# Mutating a minibinder against a bacterial cupin protein

Our target is a bacterial ChrR-like cupin domain-containing protein.

Target sequence: MAMQNILPINPQLMDTMVRAEDAEWIPQPLDPQKAFIKVLYTGAESGRWAVHFRWLKGFVAPPHKHLSASHTFILKGKLQVRDGTLNTGDYIYEPNGMIHGATTALEDTEYLFICDGPVLFFDDTGFNAYLGWEELRRLQAGHAAAKKAAAKAAKPAPAKARAPAKAPARKSKAA

Starting binder: MDKEVMDMLNAVVEVYKDYLKGLPGRDFSDRAIHIYAANLLHVDGFVTKDEYEELIKYADEKFPGQPR

Predicted complex (target, then binder):
């Protein structure tokens, strides 16, 4: 009996893999010069999403409320949060209903963020922004379509392709 | 501004008019859409840093007083 022929009982049960070299940094609409996102997972049924954030030094995420639990693991850098700082290797769990003040990148920071539902942003007038799995898919689709449109418009005249993997586009140069 | 660079900007702006509209919490002005398009072109290597800075200046001058 060959074990490699064992199939799952539910054939829709498949892993999802994102290879780092294939995934792209998408500028975040909040501050596209300082904040970037790599979408790792969006689950339409579960409402869960997982992302790799890259925030350049000085980026400030506005106040927000979690409508679900979330997990943060700092891959590198330093975040200022309400009651202290999170450094490389640190983890924070944020329960459903948690309300934050602003979060600031004290250095160029990257972190894994896994959230089981949407995040609401607010000010003194009430809730004014909502981010979840659907908005992330819309952001991915827009980025892909925009790249396609840019590439089409670049032909036949060459916009000399840069070596983008040399992460000059990361622009961590003290922005 | 180089025609090729402007053609890329305008193409990306047209795409983003659909995809950025309806993201919650932000009304995307024409200035903001142009800034976002310029950022994509730079991040993804379609334009140089100098061209990117020119696109930012262009957006700021074309849409004065609009939010970024």
């Amino acid at each position: 009996m060959a074990m490699q022929n064992i199939l799952p009982i539910n054939p829709q049960l498949m892993d999802t893999m994102v290879r780092a070299e294939d995934a792209e940094w998408i500028p975040q609409p909040l501050d596209p010069q300082k904040a970037f996102i790599k979408v790792l997972y969006t689950g339409a049924e579960s409402g869960r999403w997982a992302v790799h954030f890259r925030w350049l030094k000085g980026f400030v995420a506005p106040p927000h409320k979690h409508l679900s639990a979330s997990h943060t693991f700092i891959l590198k850098g330093k975040l200022q949060v309400r009651d202290g700082t999170l450094n490389t290797g640190d983890y924070i769990y944020e329960p459903n209903g948690m309300i934050h003040g602003a979060t600031t990148a004290l250095e160029d920071t990257e972190y894994l963020f896994i959230c089981d539902g949407p995040v609401l942003f607010f000010d003194d007038t009430g809730f004014n922004a909502y981010l979840g799995w659907e908005e992330l898919r819309r952001l991915q689709a827009g980025h892909a379509a925009a790249k396609k449109a840019a590439a089409k418009a670049a032909k036949p005249a060459p916009a000399k392709a840069r070596a983008p993997a040399k992460a000059p586009a990361r622009k961590s140069k003290a922005a | 501004m180089d025609k090729e660079v402007m053609d890329m900007l305008n193409a990306v702006v047209e795409v983003y008019k659909d995809y950025l509209k309806g993201l919650p919490g932000r009304d995307f002005s024409d200035r903001a859409i142009h800034i976002y398009a310029a950022n994509l072109l730079h991040v993804d290597g379609f334009v140089t840093k100098d061209e990117y800075e020119e696109l930012i200046k262009y957006a700021d001058e074309k849409f004065p007083g609009q939010p970024r």

Every structure and outcome here is a prediction, with no binding experiment behind it.

## Round 1

We begin with two binder mutations, leucine 20 to valine and aspartate 44 to asparagine. Leu20 grazes target Pro29. Asp44, on the binder's second helix, hydrogen-bonds to target His143, touches Lys147 and sits near the similarly charged Glu24.

Following these mutations, predicted binding is essentially unaltered, so the starting design remains our parent, the one we build on. Val20 loses touch and Asn44 keeps only target Lys147. Relief from repulsion may offset the lost contacts.

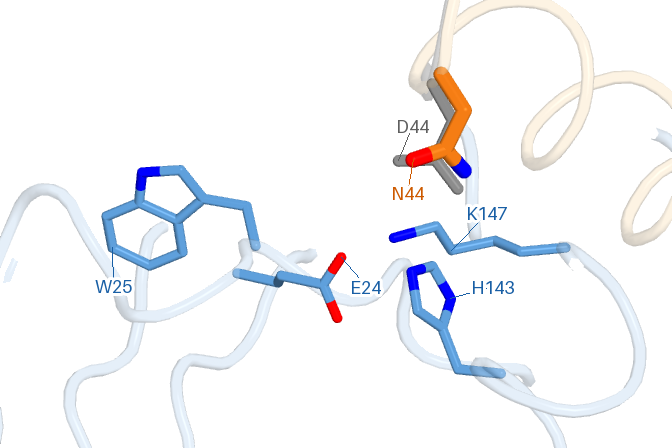
Aspartate 44 to asparagine, with the old side chain gray, the new one orange, and target Glu24, Trp25, His143 and Lys147 blue. Only one of the repeated predictions is pictured each time, with dashes for its possible hydrogen bonds; a bond that most other predictions lack is treated as absent in the text.

## Round 2

Next comes leucine 40 to phenylalanine. From the binder's second helix, Leu40 rests against His143, Ala146 and Lys147 on a target helix.

With this mutation, the binder is predicted to grip far better, and it becomes the parent. Phe40 touches the same residues, so the broad ring probably fills that space more completely. Elsewhere, some packing is lost and binder Glu51 gains a salt bridge to target Arg162.

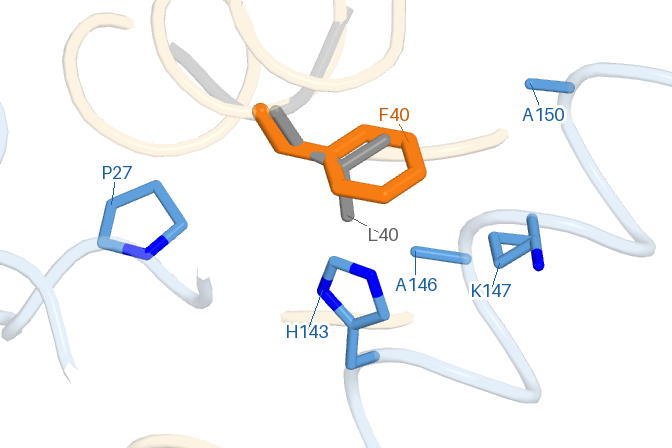
Leucine 40 to phenylalanine, beside target His143, Ala146 and Lys147.

## Round 3

Now we pair proline 24 to tyrosine with aspartate 44 to glutamate. Pro24, in a binder loop, touches target Tyr130 and Glu135, while Asp44 hydrogen-bonds to target His143.

The pair seems favorable to predicted binding, and we keep both. The binder shifts: Tyr24 meets target Leu30, Glu44 leans on target His143, and Tyr19 moves toward target Pro29 and Leu139. The like charge near target Glu24 remains. We cannot credit either mutation alone.

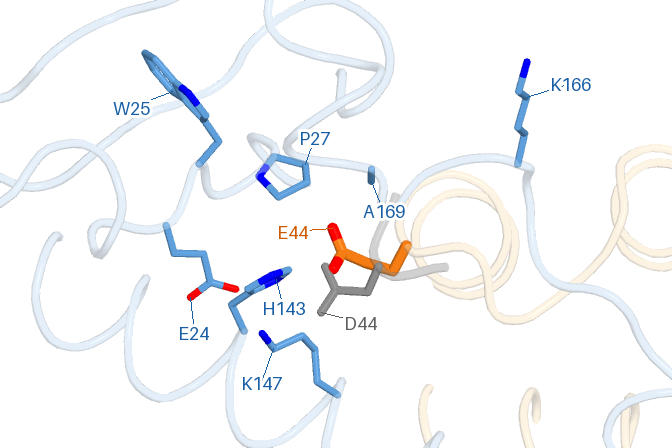
Aspartate 44 to glutamate, near target Glu24, His143 and Lys147.

## Round 4

Near the binder's amino terminus, we try aspartate 2 to histidine. Asp2 only brushes target Arg162.

This leaves the modelled hold about as it was, and the parent stays. His2 finds no lasting partner, suggesting that the position is peripheral.

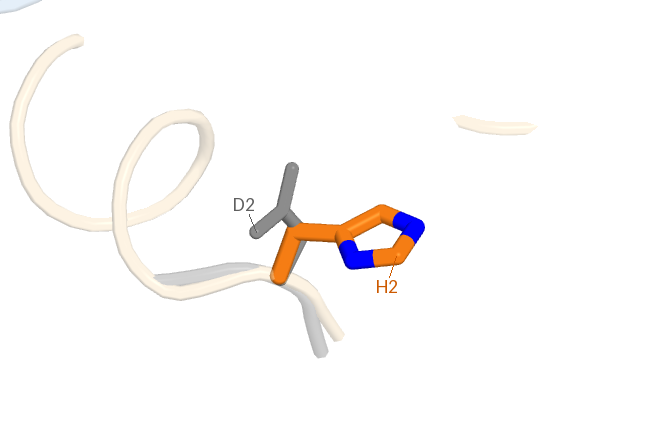
Aspartate 2 to histidine, with the old binder overlaid on the new pose and no target residue near enough to draw.

## Round 5

On the binder's third helix, we change glutamate 51 to glutamine. Glu51 forms that salt bridge with target Arg162.

Following the mutation, computed binding is much the same, so we keep the parent. Neutral Gln51 has no stable contact. The bridge, made to a target loop, apparently contributes little.

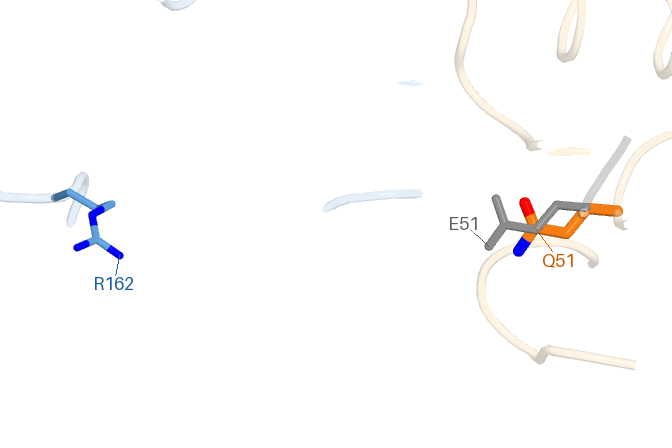
Glutamate 51 to glutamine, with target Arg162.

## Round 6

Back on the binder's second helix, consider asparagine 39 to serine. Asn39 lies against Pro32 in a target loop.

With serine, the binder is expected to grip better, and this is our new parent. Ser39 touches target Pro27 and Pro32 and hydrogen-bonds to the Pro32 backbone. The binder shifts again, and its Asp18 and Tyr19 gain backbone hydrogen bonds to target Arg138. A shorter polar side chain may let the surfaces settle together.

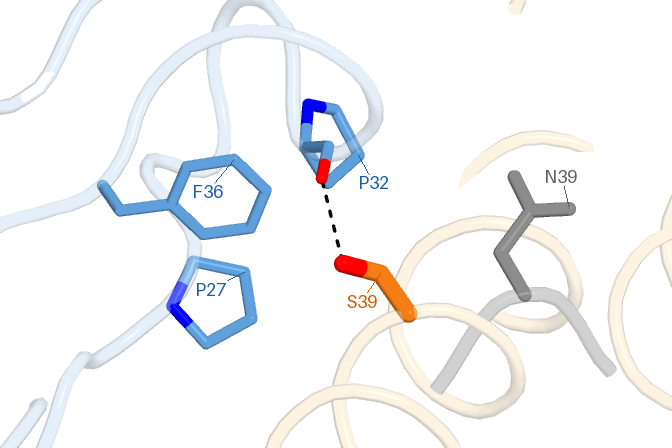
Asparagine 39 to serine, beside target Pro27, Pro32 and Phe36.

## Round 7

What about phenylalanine 40 to tyrosine? The binder's ring sits against target His143, Ala146 and Lys147, and we are adding a hydroxyl.

That appears unfavorable to predicted binding, so Phe40 stays. Tyr40 retains those contacts, reaches target Pro27, and hydrogen-bonds to target His143 and the Lys147 backbone. But the binder moves, losing the newly gained bonds to target Arg138. Accommodating the hydroxyl may cost more than its hydrogen bonds repay.

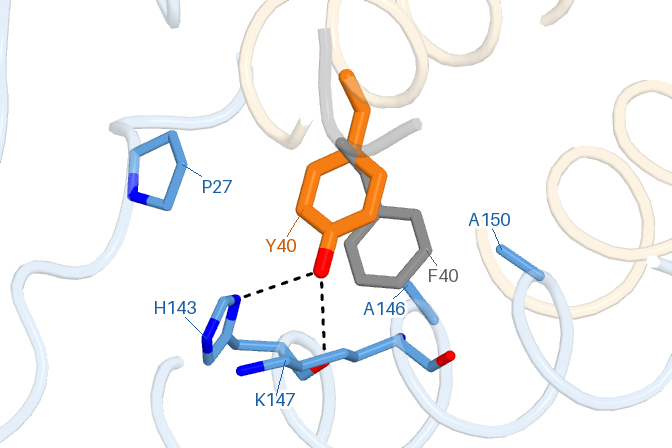
Phenylalanine 40 to tyrosine, among target Pro27, His143, Ala146 and Lys147.

## Round 8

On the binder's first helix, we take tyrosine 19 to tryptophan. Tyr19 covers target Ala141, Gly142 and Ala145, and its backbone bonds to target Arg138.

This leaves the predicted hold looser, and we retain tyrosine. Trp19 touches target Pro29, Leu139, Gly142 and His143 and bonds to the Arg138 backbone. Perhaps the larger ring cannot lie as neatly on the flat alanine and glycine patch.

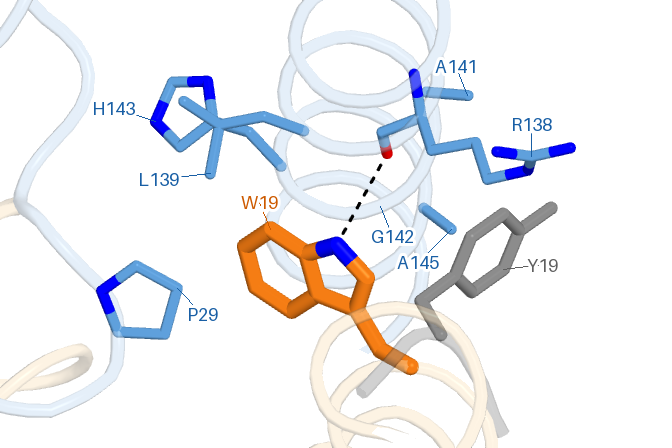
Tyrosine 19 to tryptophan, with target Pro29, Arg138, Ala141, Gly142 and Ala145.

## Round 9

Earlier in that binder helix, we change glutamate 4 to alanine. Glu4 scarcely reaches target Ala154.

Following this trim, modelled binding is practically unchanged, and the parent stands. Ala4 makes no persistent contact, and there was probably little to lose.

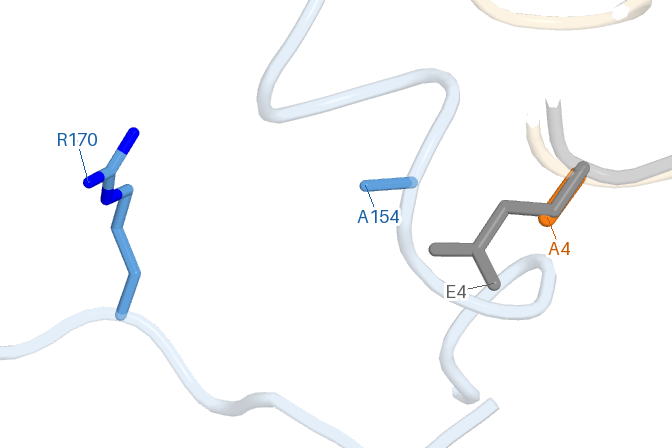
Glutamate 4 to alanine, with target Ala154 and Arg170.

## Round 10

We revisit glutamate 51 to glutamine. In the current parent, Glu51 pairs with target Arg170.

With glutamine, the predicted grip is again about the same, and the parent stays. Gln51 has no steady partner, so this salt bridge looks dispensable too.

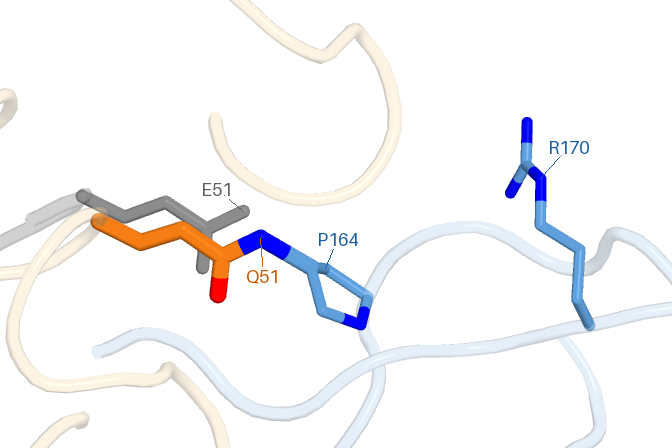
Glutamate 51 to glutamine, near target Pro164 and Arg170.

## Round 11

In the loop after the binder's second helix, we combine glycine 45 to glutamine and threonine 48 to tryptophan. Both original residues skim the target's tail around Arg170.

The combination seems inconsequential for computed binding, and we keep neither. Gln45 grazes target Ala174, while Trp48 lies along target Arg170 through Lys173. If that tail is mobile, packing against it may earn little.

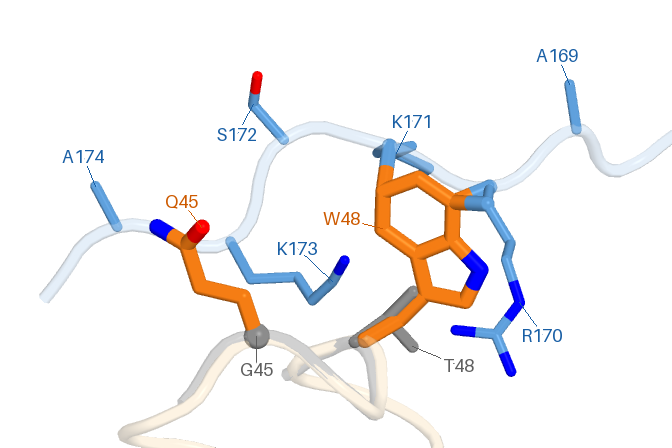
Glycine 45 to glutamine and threonine 48 to tryptophan, along target Ala169 through Ala174.

## Round 12

Next are valine 43 to isoleucine and valine 47 to methionine. Val43, on the binder's second helix, touches target Trp25 and Phe36. Val47, in the following loop, brushes target Arg170.

These leave the expected hold roughly where it was, so the parent continues. Ile43 adds target Pro27, and Met47 makes no lasting contact. Valine may already cover this hydrophobic patch adequately.

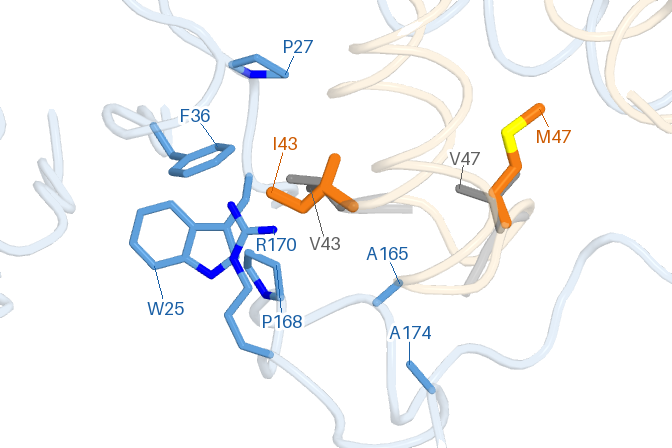
Valine 43 to isoleucine and valine 47 to methionine, with target Trp25, Pro27, Phe36 and Arg170.

## Round 13

Now take valine 15 to tryptophan with lysine 21 to glutamine. Val15, on the binder's first helix, meets target Ala145 and Ala146. The backbone of binder loop residue Lys21 bonds to target Arg138.

Following these mutations, predicted binding is greatly reduced, and we discard them. Trp15 sits on target Gly142 and Ala145, while binder Gln21 and Asp18 lack the backbone bonds to Arg138. I suspect the bulky ring crowds the facing helices, although we cannot separate the two mutations.

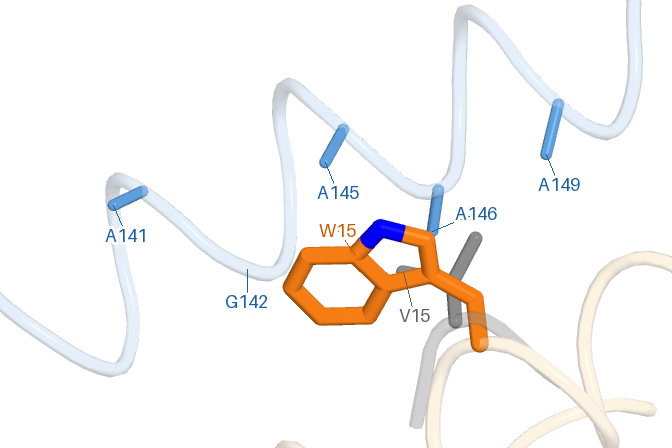
Valine 15 to tryptophan, facing target Gly142, Ala145 and Ala146.

## Round 14

Within that binder loop, we try leucine 23 to isoleucine and tyrosine 24 to methionine. Leu23 touches target Glu135, Arg138 and Leu139. Tyr24 now spans target Pro29, Leu30, Ala129 through Leu131, and Glu135, bonding backbone to backbone with Tyr130.

With both, the modelled grip is about the same, and the parent stays. Ile23 keeps the same partners. Met24 trades target Leu131 and Glu135 for Phe121 and preserves the backbone bond, which may explain the tolerance.

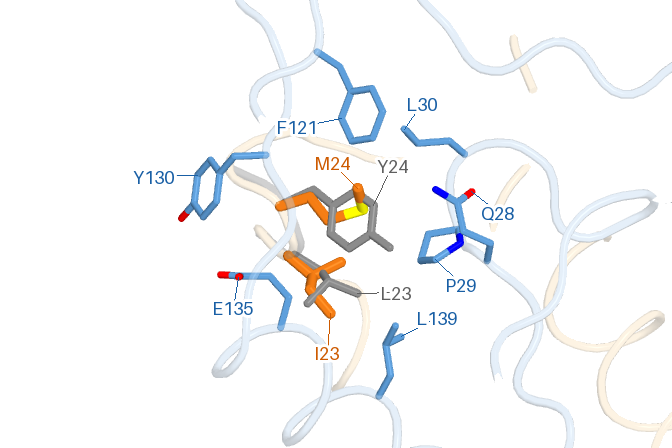
Leucine 23 to isoleucine and tyrosine 24 to methionine, among target Pro29, Phe121, Tyr130 and Leu139.

## Round 15

Tyrosine 24 to methionine returns, now with isoleucine 35 to leucine. Binder Tyr24 covers the patch around target Tyr130, and Ile35, on the binder's second helix, touches target Gln33.

This pair appears to matter little for predicted binding, and we adopt neither. Met24 behaves as before, while Leu35 keeps its packing and adds a backbone bond to target Gln33. Similar hydrophobic residues seem interchangeable here.

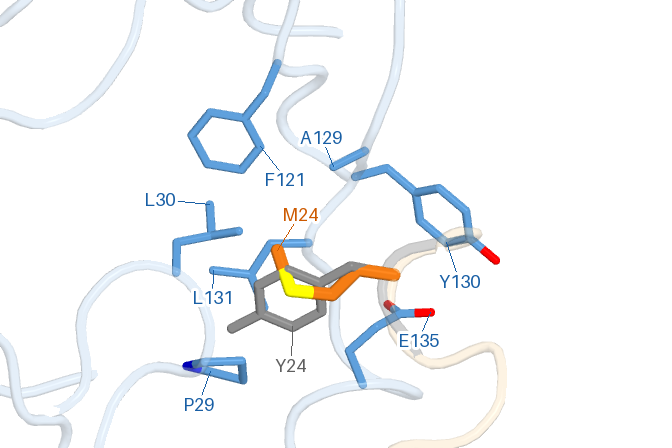
Tyrosine 24 to methionine, with target Leu30, Phe121 and Tyr130.

## Round 16

We turn to valine 15 to isoleucine and tyrosine 24 to glutamate. Val15 faces target Ala145 and Ala146, while Tyr24 spreads across the target's Tyr130 strand and Pro29 loop.

These leave the computed hold much as it was, so the parent remains. Ile15 adds target Ala149. Binder Glu24 keeps only target Tyr130, backbone bond included. That bond may matter more than the side chain, though Ile15 could be compensating.

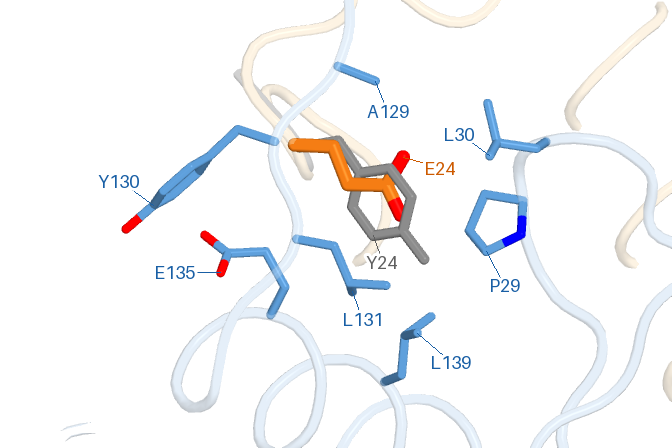
Tyrosine 24 to glutamate, near target Pro29, Tyr130 and Glu135.

## Round 17

On the binder's third helix, we change isoleucine 56 to tyrosine. Ile56 rests against target Gln33.

Following this mutation, predicted binding is reduced, and we keep isoleucine. Tyr56 has no stable target contact, and binder Ile35 also loses target Gln33. The ring may disturb how these binder helices present themselves.

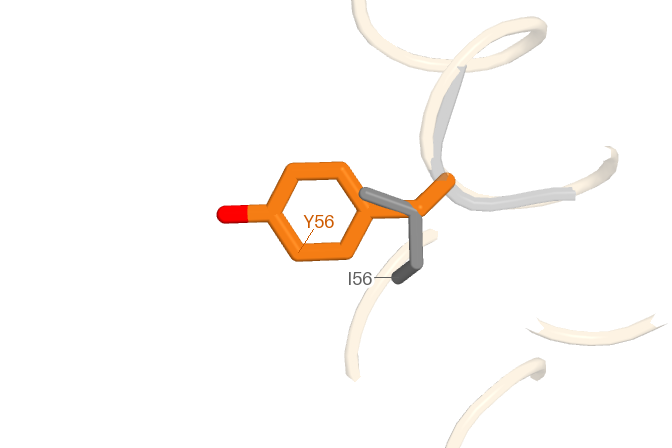
Isoleucine 56 to tyrosine, with the old binder overlaid on the new pose and no target residue near enough to draw.

## Round 18

At the same binder position, beside target Gln33, we try isoleucine 56 to histidine.

With histidine, the binder is predicted to grip worse, and the parent stands. His56 loses touch with the target and, as with tyrosine, binder Asp18 loses its bond to target Arg138. Both results suggest that a branched aliphatic side chain fits better than a polar ring.

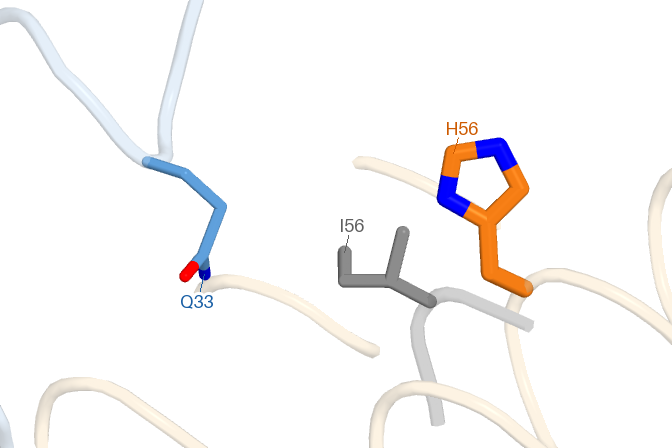
Isoleucine 56 to histidine, with target Gln33.

## What this target wants

Our best design comes from round 6 and is predicted to bind far better than the start. It carries proline 24 to tyrosine, asparagine 39 to serine, leucine 40 to phenylalanine and aspartate 44 to glutamate.

Final binder: MDKEVMDMLNAVVEVYKDYLKGLYGRDFSDRAIHIYAASFLHVEGFVTKDEYEELIKYADEKFPGQPR

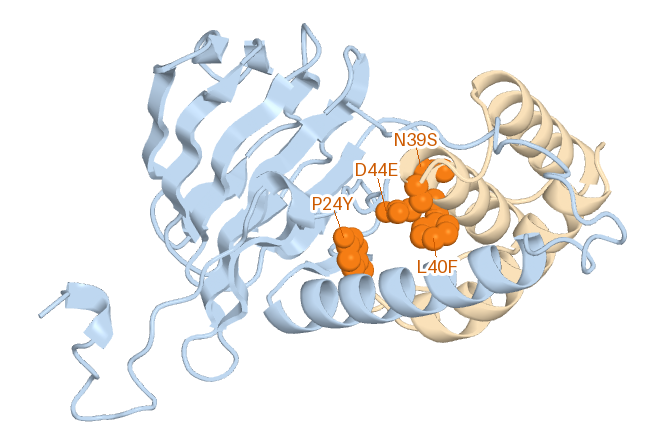
The final complex, with the target pale blue, the binder pale orange and the mutated side chains as orange spheres.

The predictions favor phenylalanine at binder position 40, against target His143, Ala146 and Lys147, and a small, hydrogen-bonding serine at binder position 39, beside target Pro32. Facing the target's alanine-rich helix, they favor tyrosine at binder position 19 and a modest aliphatic residue at 15. They also favor keeping binder Ile56 and the backbone bonds to target Arg138 and Tyr130. Binder Tyr24 and Glu44 help as a pair, though position 24 tolerates quite different side chains.

Contacts with the target's tail bring little predicted benefit. The binder choices to avoid are tyrosine at 40, tryptophan at 19 and probably at 15, and polar rings at 56.